# Nanobody mutations at a helix-and-loop surface of ThsB

The surface covered by the nanobody lay on the Thoeris protein ThsB TIR-like domain-containing protein of Schaalia odontolytica. It comprised a helix near the N-terminus, adjoining loops and part of a later helical segment. All structures and binding effects were computed, and none was checked by experiment.

Target sequence: MLTRAFVSFDYDHDLEIKVALLAQSELSDSPFAIADWSIKEASPTWKSEARRRIRQCDVVIVLCGRHAHTATGVAEELKMAQEEGIPYFLLAGYSTGDVTKPSTALLSDKLYEWTWDNLKILVGGSR

Starting nanobody: EVQLVESGGGLVQAGGSLRLSCVASGITLEDSILAWYRQPPGNERDWVATIFRSKTYYADSVKGRFTVSRDNAKNTLYLQMNSLEPEDTATYYCWDHNRGIWGQGTLVTVSS

Modelled complex:
């Protein structure tokens, strides 16, 4: 049974960590598939489309790069997951202390270290 | 022991081409998520390109000019760099995401 994930990321700054996650999702032992990705905020309908995609997923993976605290699209998508009752977790996009959380993160939202073992646990157990 | 060794860097004039190699030992690259990064002088490492199996992904700044490829028989990752610009000047590193290891880097200098 393959978990369907929506991935929220800062389109303008964090494409490389999005690509890394995509590649990991295609490993033979992956417990998840990426069903959808963040939408660039250029379209007037991006919010309604993002919410629809989030509603159809089992989990939201929030990739937290160095600019997540000012990434309004990521903040909005995290808020959508909270409002829709879709499980989510925040994944540190880099191994250094430079990463930040979206402005809509709850105080209880933990920023998890990105390892393959940890990622598999989070998508399987955190829901 | 697992190692990634880059080579092929050098001095090239703007508009020129260069092919970088990254040879792996102690691991098989075939099923790895492999990437090229570059670090311009005095700056942080920036992602350049990623390859996994037959899938390739590129940073916007290099799309159409750079091509990443892999030769499984030689256990080697390549970066073909065309239409080079002075802004491409950097130390180029290969990266194995699965194992979290970097190569030692190869310097590319693009002169105007």
């Amino acid at each position: 049974m393959l978990t369907r994930a929506f991935v929220s990321f800062d389109y303008d700054h964090d494409l490389e960590i999005k690509v890394a996650l995509l590649a990991q999702s295609e490993l033979s032992d992956s417990p998840f598939a990426i069903a959808d990705w963040s939408i660039k905020e250029a379209s007037p309908t991006w919010k309604s489309e993002a919410r629809r995609r989030i509603r159809q997923c089992d989990v939201v993976i929030v990739l937290c790069g160095r600019h997540a605290h000012t990434a309004t699209g990521v903040a909005e998508e995290l808020k959508m997951a909270q409002e829709e009752g879709i499980p989510y977790f925040l994944l540190a996009g880099y191994s250094t202390g430079d990463v930040t959380k979206p402005s809509t993160a709850l105080l209880s939202d933990k920023l998890y270290e990105w390892t393959w073992d940890n990622l598999k646990i989070l998508v399987g157990g955190s829901r | 022991e697992v190692q990634l060794v880059e080579s092929g860097g050098g001095l090239v004039q703007a508009g020129g081409s260069l092919r970088l190699s990254c040879v792996a030992s102690g691991i098989t690259l075939e099923d790895s998520i492999l990437a090229w990064y570059r670090q311009p002088p005095g700056n942080e490492r920036d992602w350049v390109a990623t390859i996994f199996r037959s899938k390739t992904y590129y940073a916007d700044s290099v799309k159409g000019r750079f091509t990443v490829s892999r030769d499984n028989a030689k256990n080697t990752l390549y970066l073909q760099m065309n239409s080079l610009e002075p802004e491409d000047t950097a130390t180029y590193y290969c990266w194995d995401h699965n194992r979290g290891i970097w190569g030692q880097g190869t310097l590319v200098t693009v002169s105007s």

Residues were numbered sequentially along each chain, without an antibody numbering scheme. Each mutant was compared with the parent sequence, the best design up to that point. The starting nanobody could not be reliably placed on the target, so its contacts were unknown.

## Y58W

Binder Tyr58 in CDR2 was enlarged to tryptophan. Predicted binding was essentially unchanged, and the parent was kept. Trp58 made no lasting contact with the target.

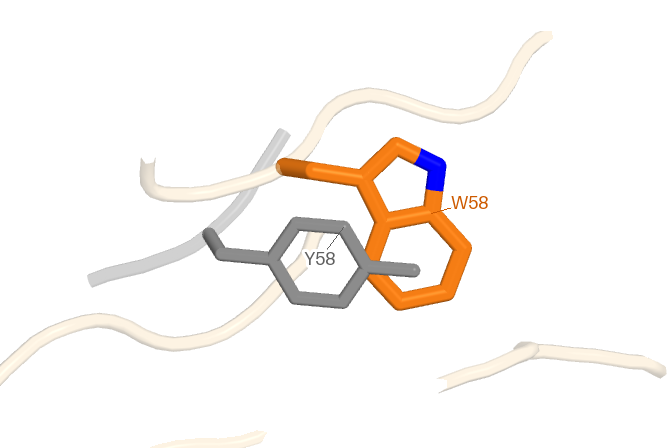
Y58W, with no target residue near enough to draw; close-ups show old side chains in gray, new ones in orange and target residues in blue. In every panel, a dashed line is a polar contact in that particular model; the text goes by what most predictions agree on, which may be fewer bonds.

## F52R

Arginine replaced the aromatic binder residue Phe52 in CDR2. The mutation was predicted to be harmful and was dropped. The binding position remained uncertain, leaving no contacts to explain the result.

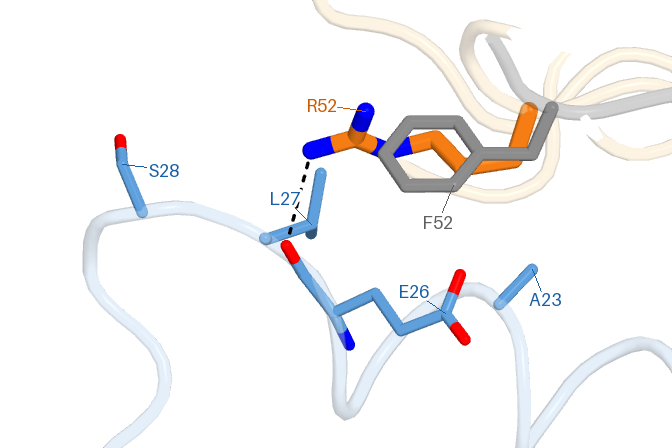
F52R with target Ala23, Glu26, Leu27 and Ser28.

## F52K

Lysine was placed at the same position. Predicted binding was weaker, again without a dependable placement. Both results suggested that a flexible, positive side chain was a poor substitute for the ring.

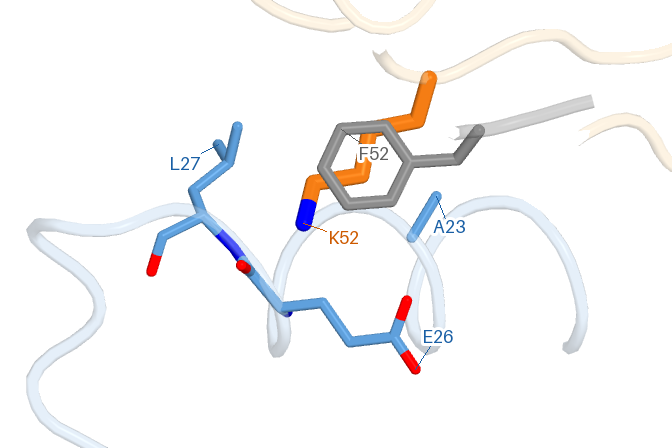
F52K with target Ala23, Glu26 and Leu27.

## I33V, Y57T, Y58F and H97L

This mutant shortened binder Ile33 in CDR1, replaced Tyr57 and Tyr58 in CDR2, and exchanged His97 in CDR3 for leucine. The set was expected to hurt and was discarded. The complex stayed unresolved, and no single mutation could be blamed.

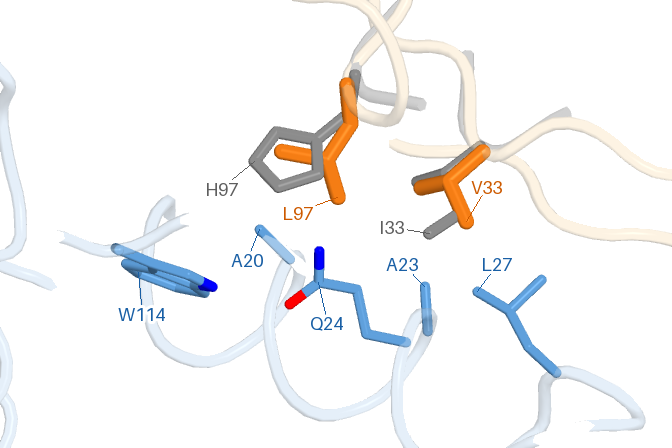
H97L and I33V with target Ala20, Ala23, Gln24, Leu27 and Trp114.

## N98W

The small, polar binder residue Asn98 in CDR3 became a bulky tryptophan. Predicted binding weakened, so the parent stayed. No reliable contacts emerged to show why.

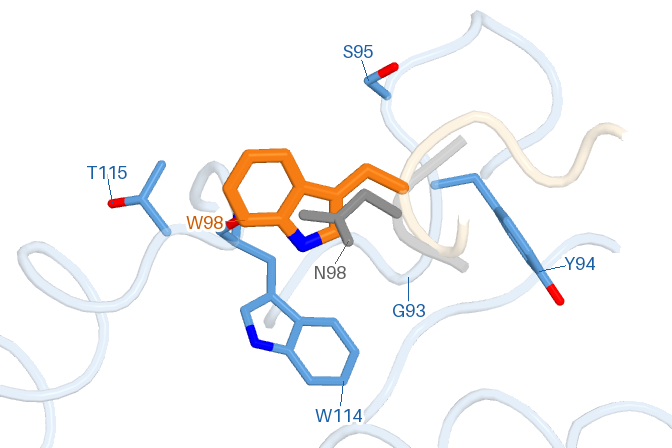
N98W near target Gly93, Tyr94, Ser95 and Trp114, with the parent overlaid on the mutant's pose.

## H97S

Serine replaced the ring of binder His97. This was predicted to be harmful and was not retained. Loss of the ring may have mattered, but the placement was too uncertain to tell.

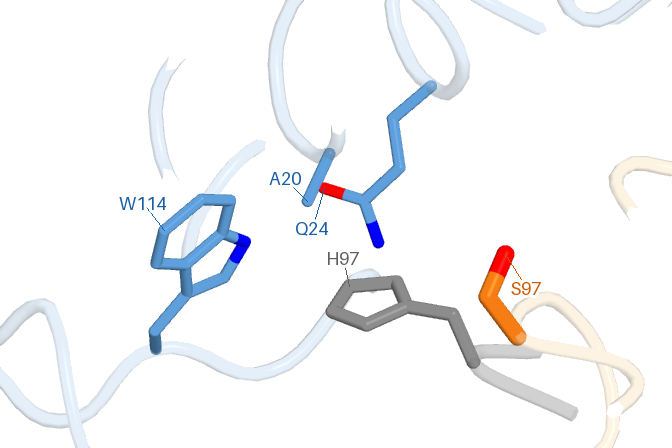
H97S with target Ala20, Gln24 and Trp114.

## K55L

Binder Lys55 in CDR2 was exchanged for uncharged leucine. The mutation was predicted to be harmless but offered no gain, and the parent was kept. Leu55 did not consistently touch the target.

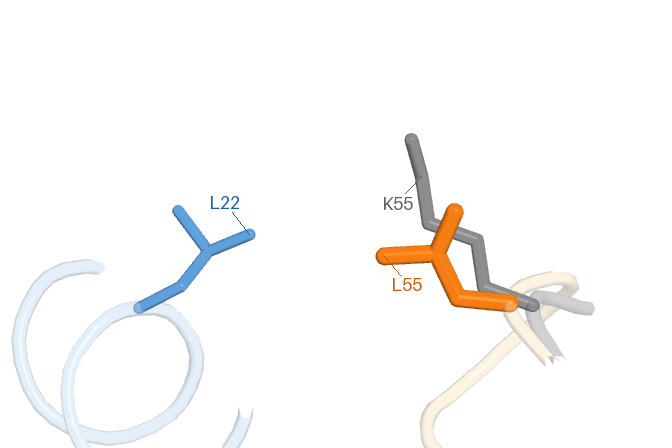
K55L near target Leu22, with the parent overlaid on the mutant's pose.

## D31E, I33D, F52I and K55Q

In the binder, CDR1 received a longer acid at position 31 and a new one at 33, while CDR2 lost the Phe52 ring and the Lys55 charge. The combination was expected to hurt and was dropped. Without a trustworthy complex, the cause remained unknown.

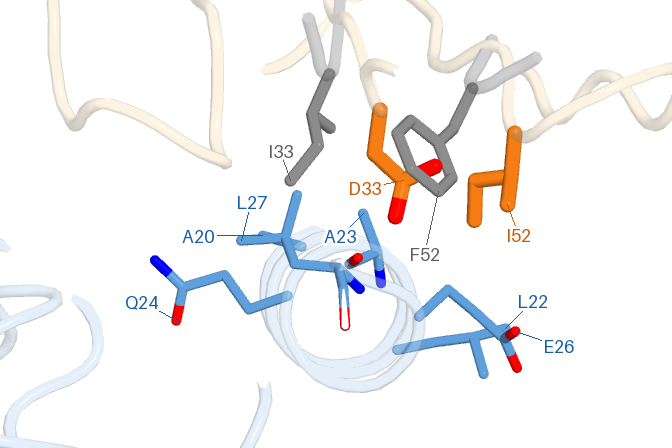
F52I and I33D with target Ala20, Ala23, Gln24 and Leu27.

## Y57I

Binder Tyr57 was changed to isoleucine. Predicted binding was much stronger, and this mutant became the parent sequence. The nanobody now had a defined position, with Ile57 against target Val19, Leu22 and Ala23. A compact hydrocarbon side chain probably fitted this nonpolar helix face better than a long ring ending in a hydroxyl.

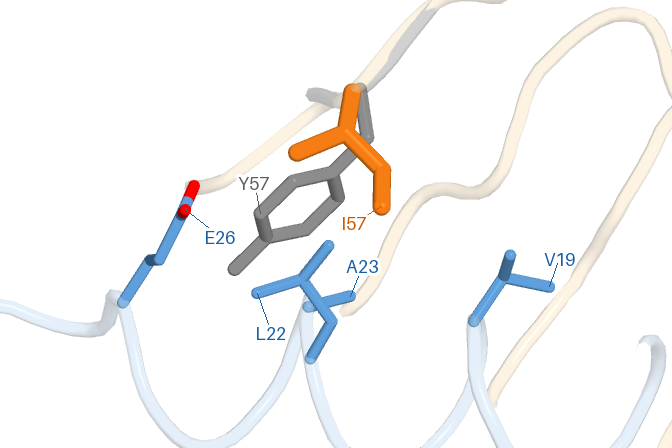
Y57I with target Val19, Leu22, Ala23 and Glu26, with the parent overlaid on the mutant's pose.

## W95L

Binder Trp95 in CDR3, which lay against target Glu16 and Tyr94, was reduced to leucine. The modelled interface deteriorated sharply, and tryptophan was retained. Leu95 held no stable contact, and binder Arg53 lost touch with target Trp116. Leucine was probably too small to span the space filled by the indole ring.

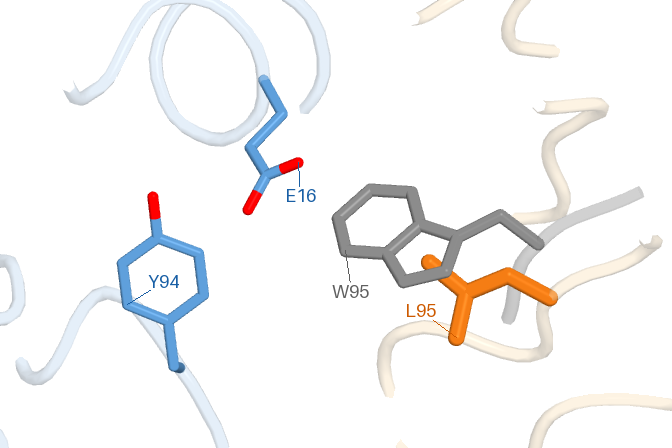
W95L with target Glu16 and Tyr94.

## N98D

Binder Asn98, hydrogen-bonded through the backbone to target Ser95, became aspartate. The modelled interface improved greatly, and the mutation was carried forward. Asp98 added hydrogen bonds to Ser95, including one between the two backbones. Binder Thr50, Lys55 and Trp95 gained contacts with target Ala23, Leu27 and Ile17, respectively. Binder Arg53 lost target Leu27 and Trp116, and binder Ile57 lost target Val19. The gain may have reflected closer pairing of the loops and a general resettling more than the charge itself.

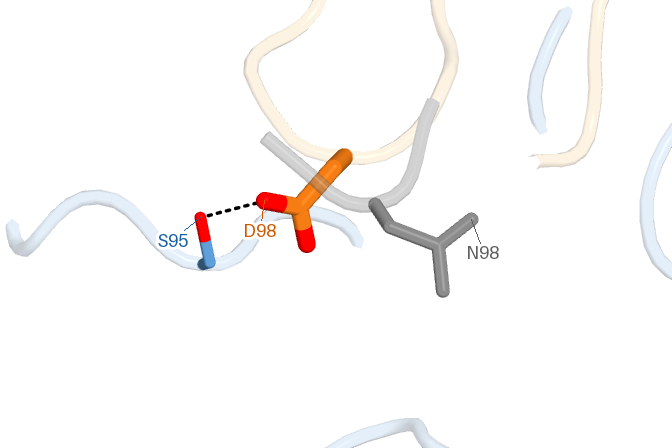
N98D with target Ser95.

## F52L

Leucine replaced binder Phe52, which rested on target Gln24, Leu27 and Trp116. Predicted binding was far weaker, and the mutant was discarded. Leu52 reached only Gln24 and Leu27. Binder Thr50 and Lys55 lost their contacts with target Ala23 and Leu27, and binder Asp98 lost a hydrogen bond to target Ser95. A flat ring therefore seemed to matter here beyond hydrophobicity alone.

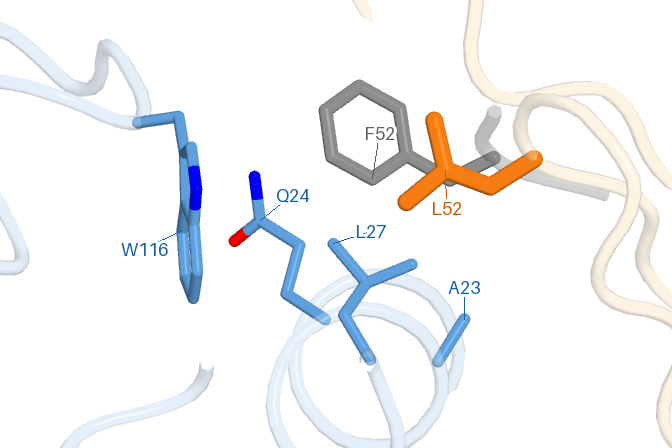
F52L with target Ala23, Gln24, Leu27 and Trp116.

## I57Y

Binder Ile57, in contact with target Leu22 and Ala23, was reverted to tyrosine. The reversion was predicted to be very harmful and was rejected. The nanobody could no longer be placed reliably, even with Asp98 present, supporting the inference that tyrosine fitted this helix face poorly.

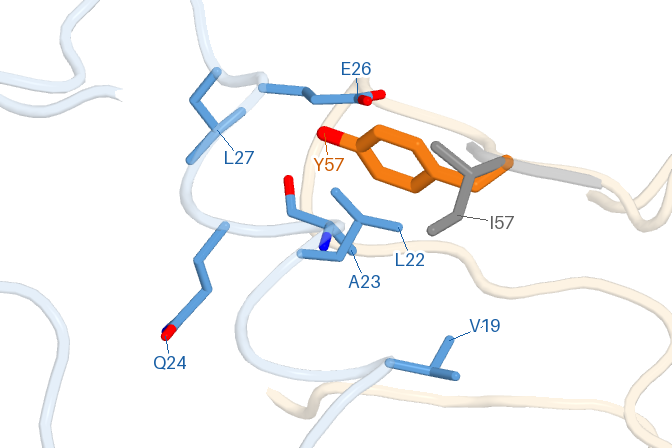
I57Y with target Val19, Leu22, Ala23 and Glu26, with the mutant overlaid on the parent's pose.

## S32N, F52Y, K55I and T56K

Binder Ser32 in CDR1 and Thr56 in CDR2 had no persistent target contacts. Phe52 touched target Gln24, Leu27 and Trp116, while Lys55 touched target Leu27 and formed a salt bridge with Glu26. Together, the four mutations were predicted to be helpful, and all entered the parent sequence.

Asn32 and Lys56 still made no regular contact, and Tyr52 kept Gln24 and Leu27 but not Trp116. Ile55 gave up the salt bridge and lay across target Ala23, Glu26 and Leu27. Binder Arg53 regained Leu27, while binder Thr50 lost Ala23. Broader nonpolar contact at position 55 may have outweighed the ion pair, although no mutation was isolated.

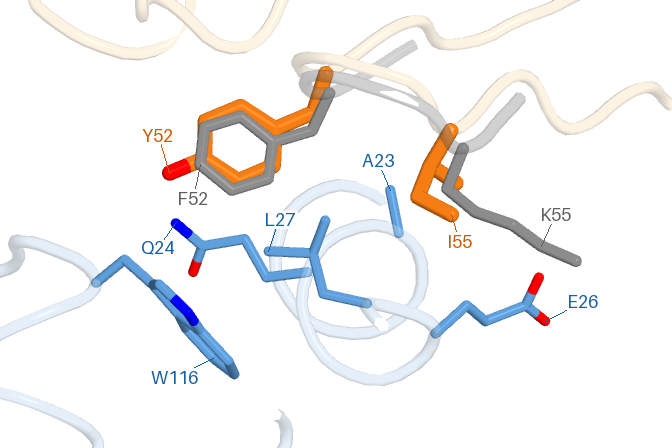
F52Y and K55I with target Ala23, Gln24, Glu26, Leu27 and Trp116.

## D98Y

Binder Asp98, now bonded to target Ser95 only through backbone hydrogen bonds, was changed to tyrosine. Predicted binding stayed about the same, and aspartate was kept. Tyr98 preserved those bonds, suggesting that the backbone mattered more than the side chain in this parent.

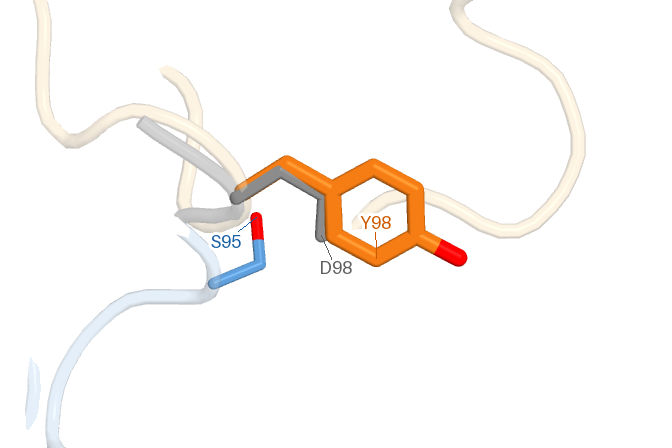
D98Y with target Ser95.

## R53E, S54F, I55A and W95F

Binder Arg53 touched target Leu27, which binder Ser54 only grazed. Ile55 covered target Ala23, Glu26 and Leu27, and Trp95 covered target Glu16, Ile17 and Ala20. Replacing all four was expected to hurt severely, and the set was dropped.

Glu53 and Phe54 only brushed Leu27, Ala55 retained just Glu26, and Phe95 just Glu16. Binder His97 gained target Ile17, but binder Asp98 lost its backbone pairing with target Ser95, and binder Arg99 lost target Arg66 and Thr96. Reduced coverage of the helix was a plausible cause, though the individual effects could not be separated.

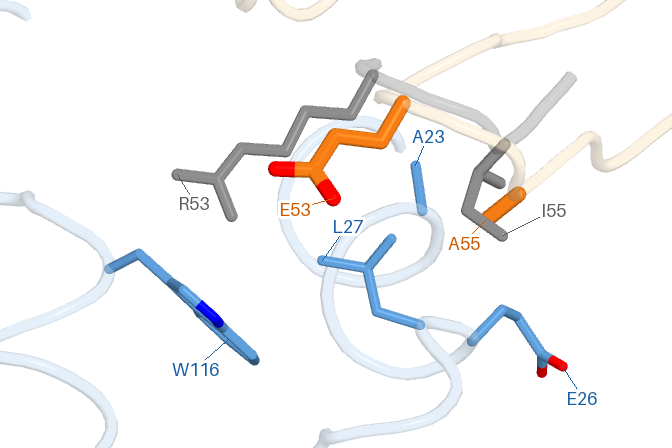
I55A and R53E with target Ala23, Glu26, Leu27 and Trp116.

## Y52H

Histidine replaced binder Tyr52, which lay on target Gln24 and Leu27. The mutation was predicted to be harmless, with no clear benefit, so tyrosine stayed. His52 kept both contacts and added a hydrogen bond to Gln24. A smaller, polar ring apparently sufficed.

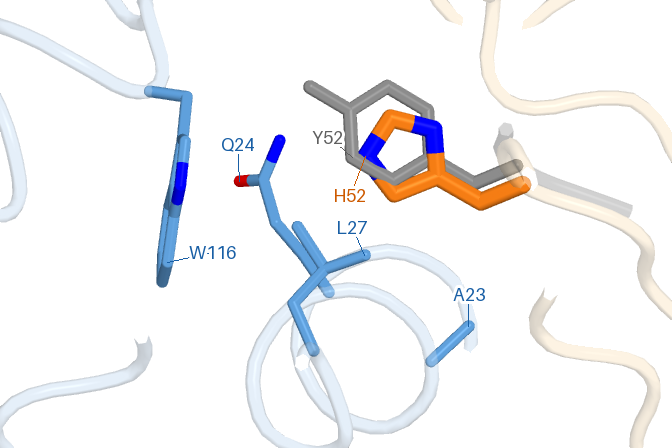
Y52H with target Ala23, Gln24, Leu27 and Trp116.

## Final design and target preferences

The best design carried S32N, F52Y, K55I, T56K, Y57I and N98D. Its interface was modelled with confidence, and its predicted binding was far stronger than that of the starting nanobody.

Final sequence: EVQLVESGGGLVQAGGSLRLSCVASGITLEDNILAWYRQPPGNERDWVATIYRSIKIYADSVKGRFTVSRDNAKNTLYLQMNSLEPEDTATYYCWDHDRGIWGQGTLVTVSS

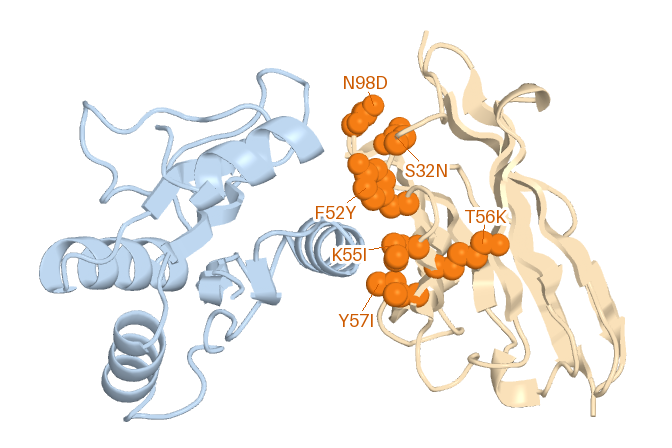
The final complex, with the target in pale blue, the binder in pale orange and the mutated side chains as orange spheres.

The predictions favored broad coverage of the target helix from Glu16 through the adjoining Leu27. This called for a compact hydrophobic residue at binder position 57 against Leu22 and Ala23, a flat ring at 52 against Gln24 and Leu27, and tryptophan at 95 over Glu16, Ile17 and Ala20. Isoleucine at 55 and arginine at 53 also met Leu27, though their individual value was unresolved. Binder Ile33 and framework Tyr37, Trp47 and Trp102 completed the helix contacts.

At the target loops, the models favored backbone hydrogen bonding from binder position 98 to Ser95, which either aspartate or tyrosine provided. Binder His97 touched target Ala20 and Trp114 and bonded to the Gly93 backbone, while binder Arg99 engaged target Arg66 and Thr96. The predictions argued against tyrosine at 57, leucine or a long basic side chain at 52, leucine at 95 and, less certainly, serine at 97.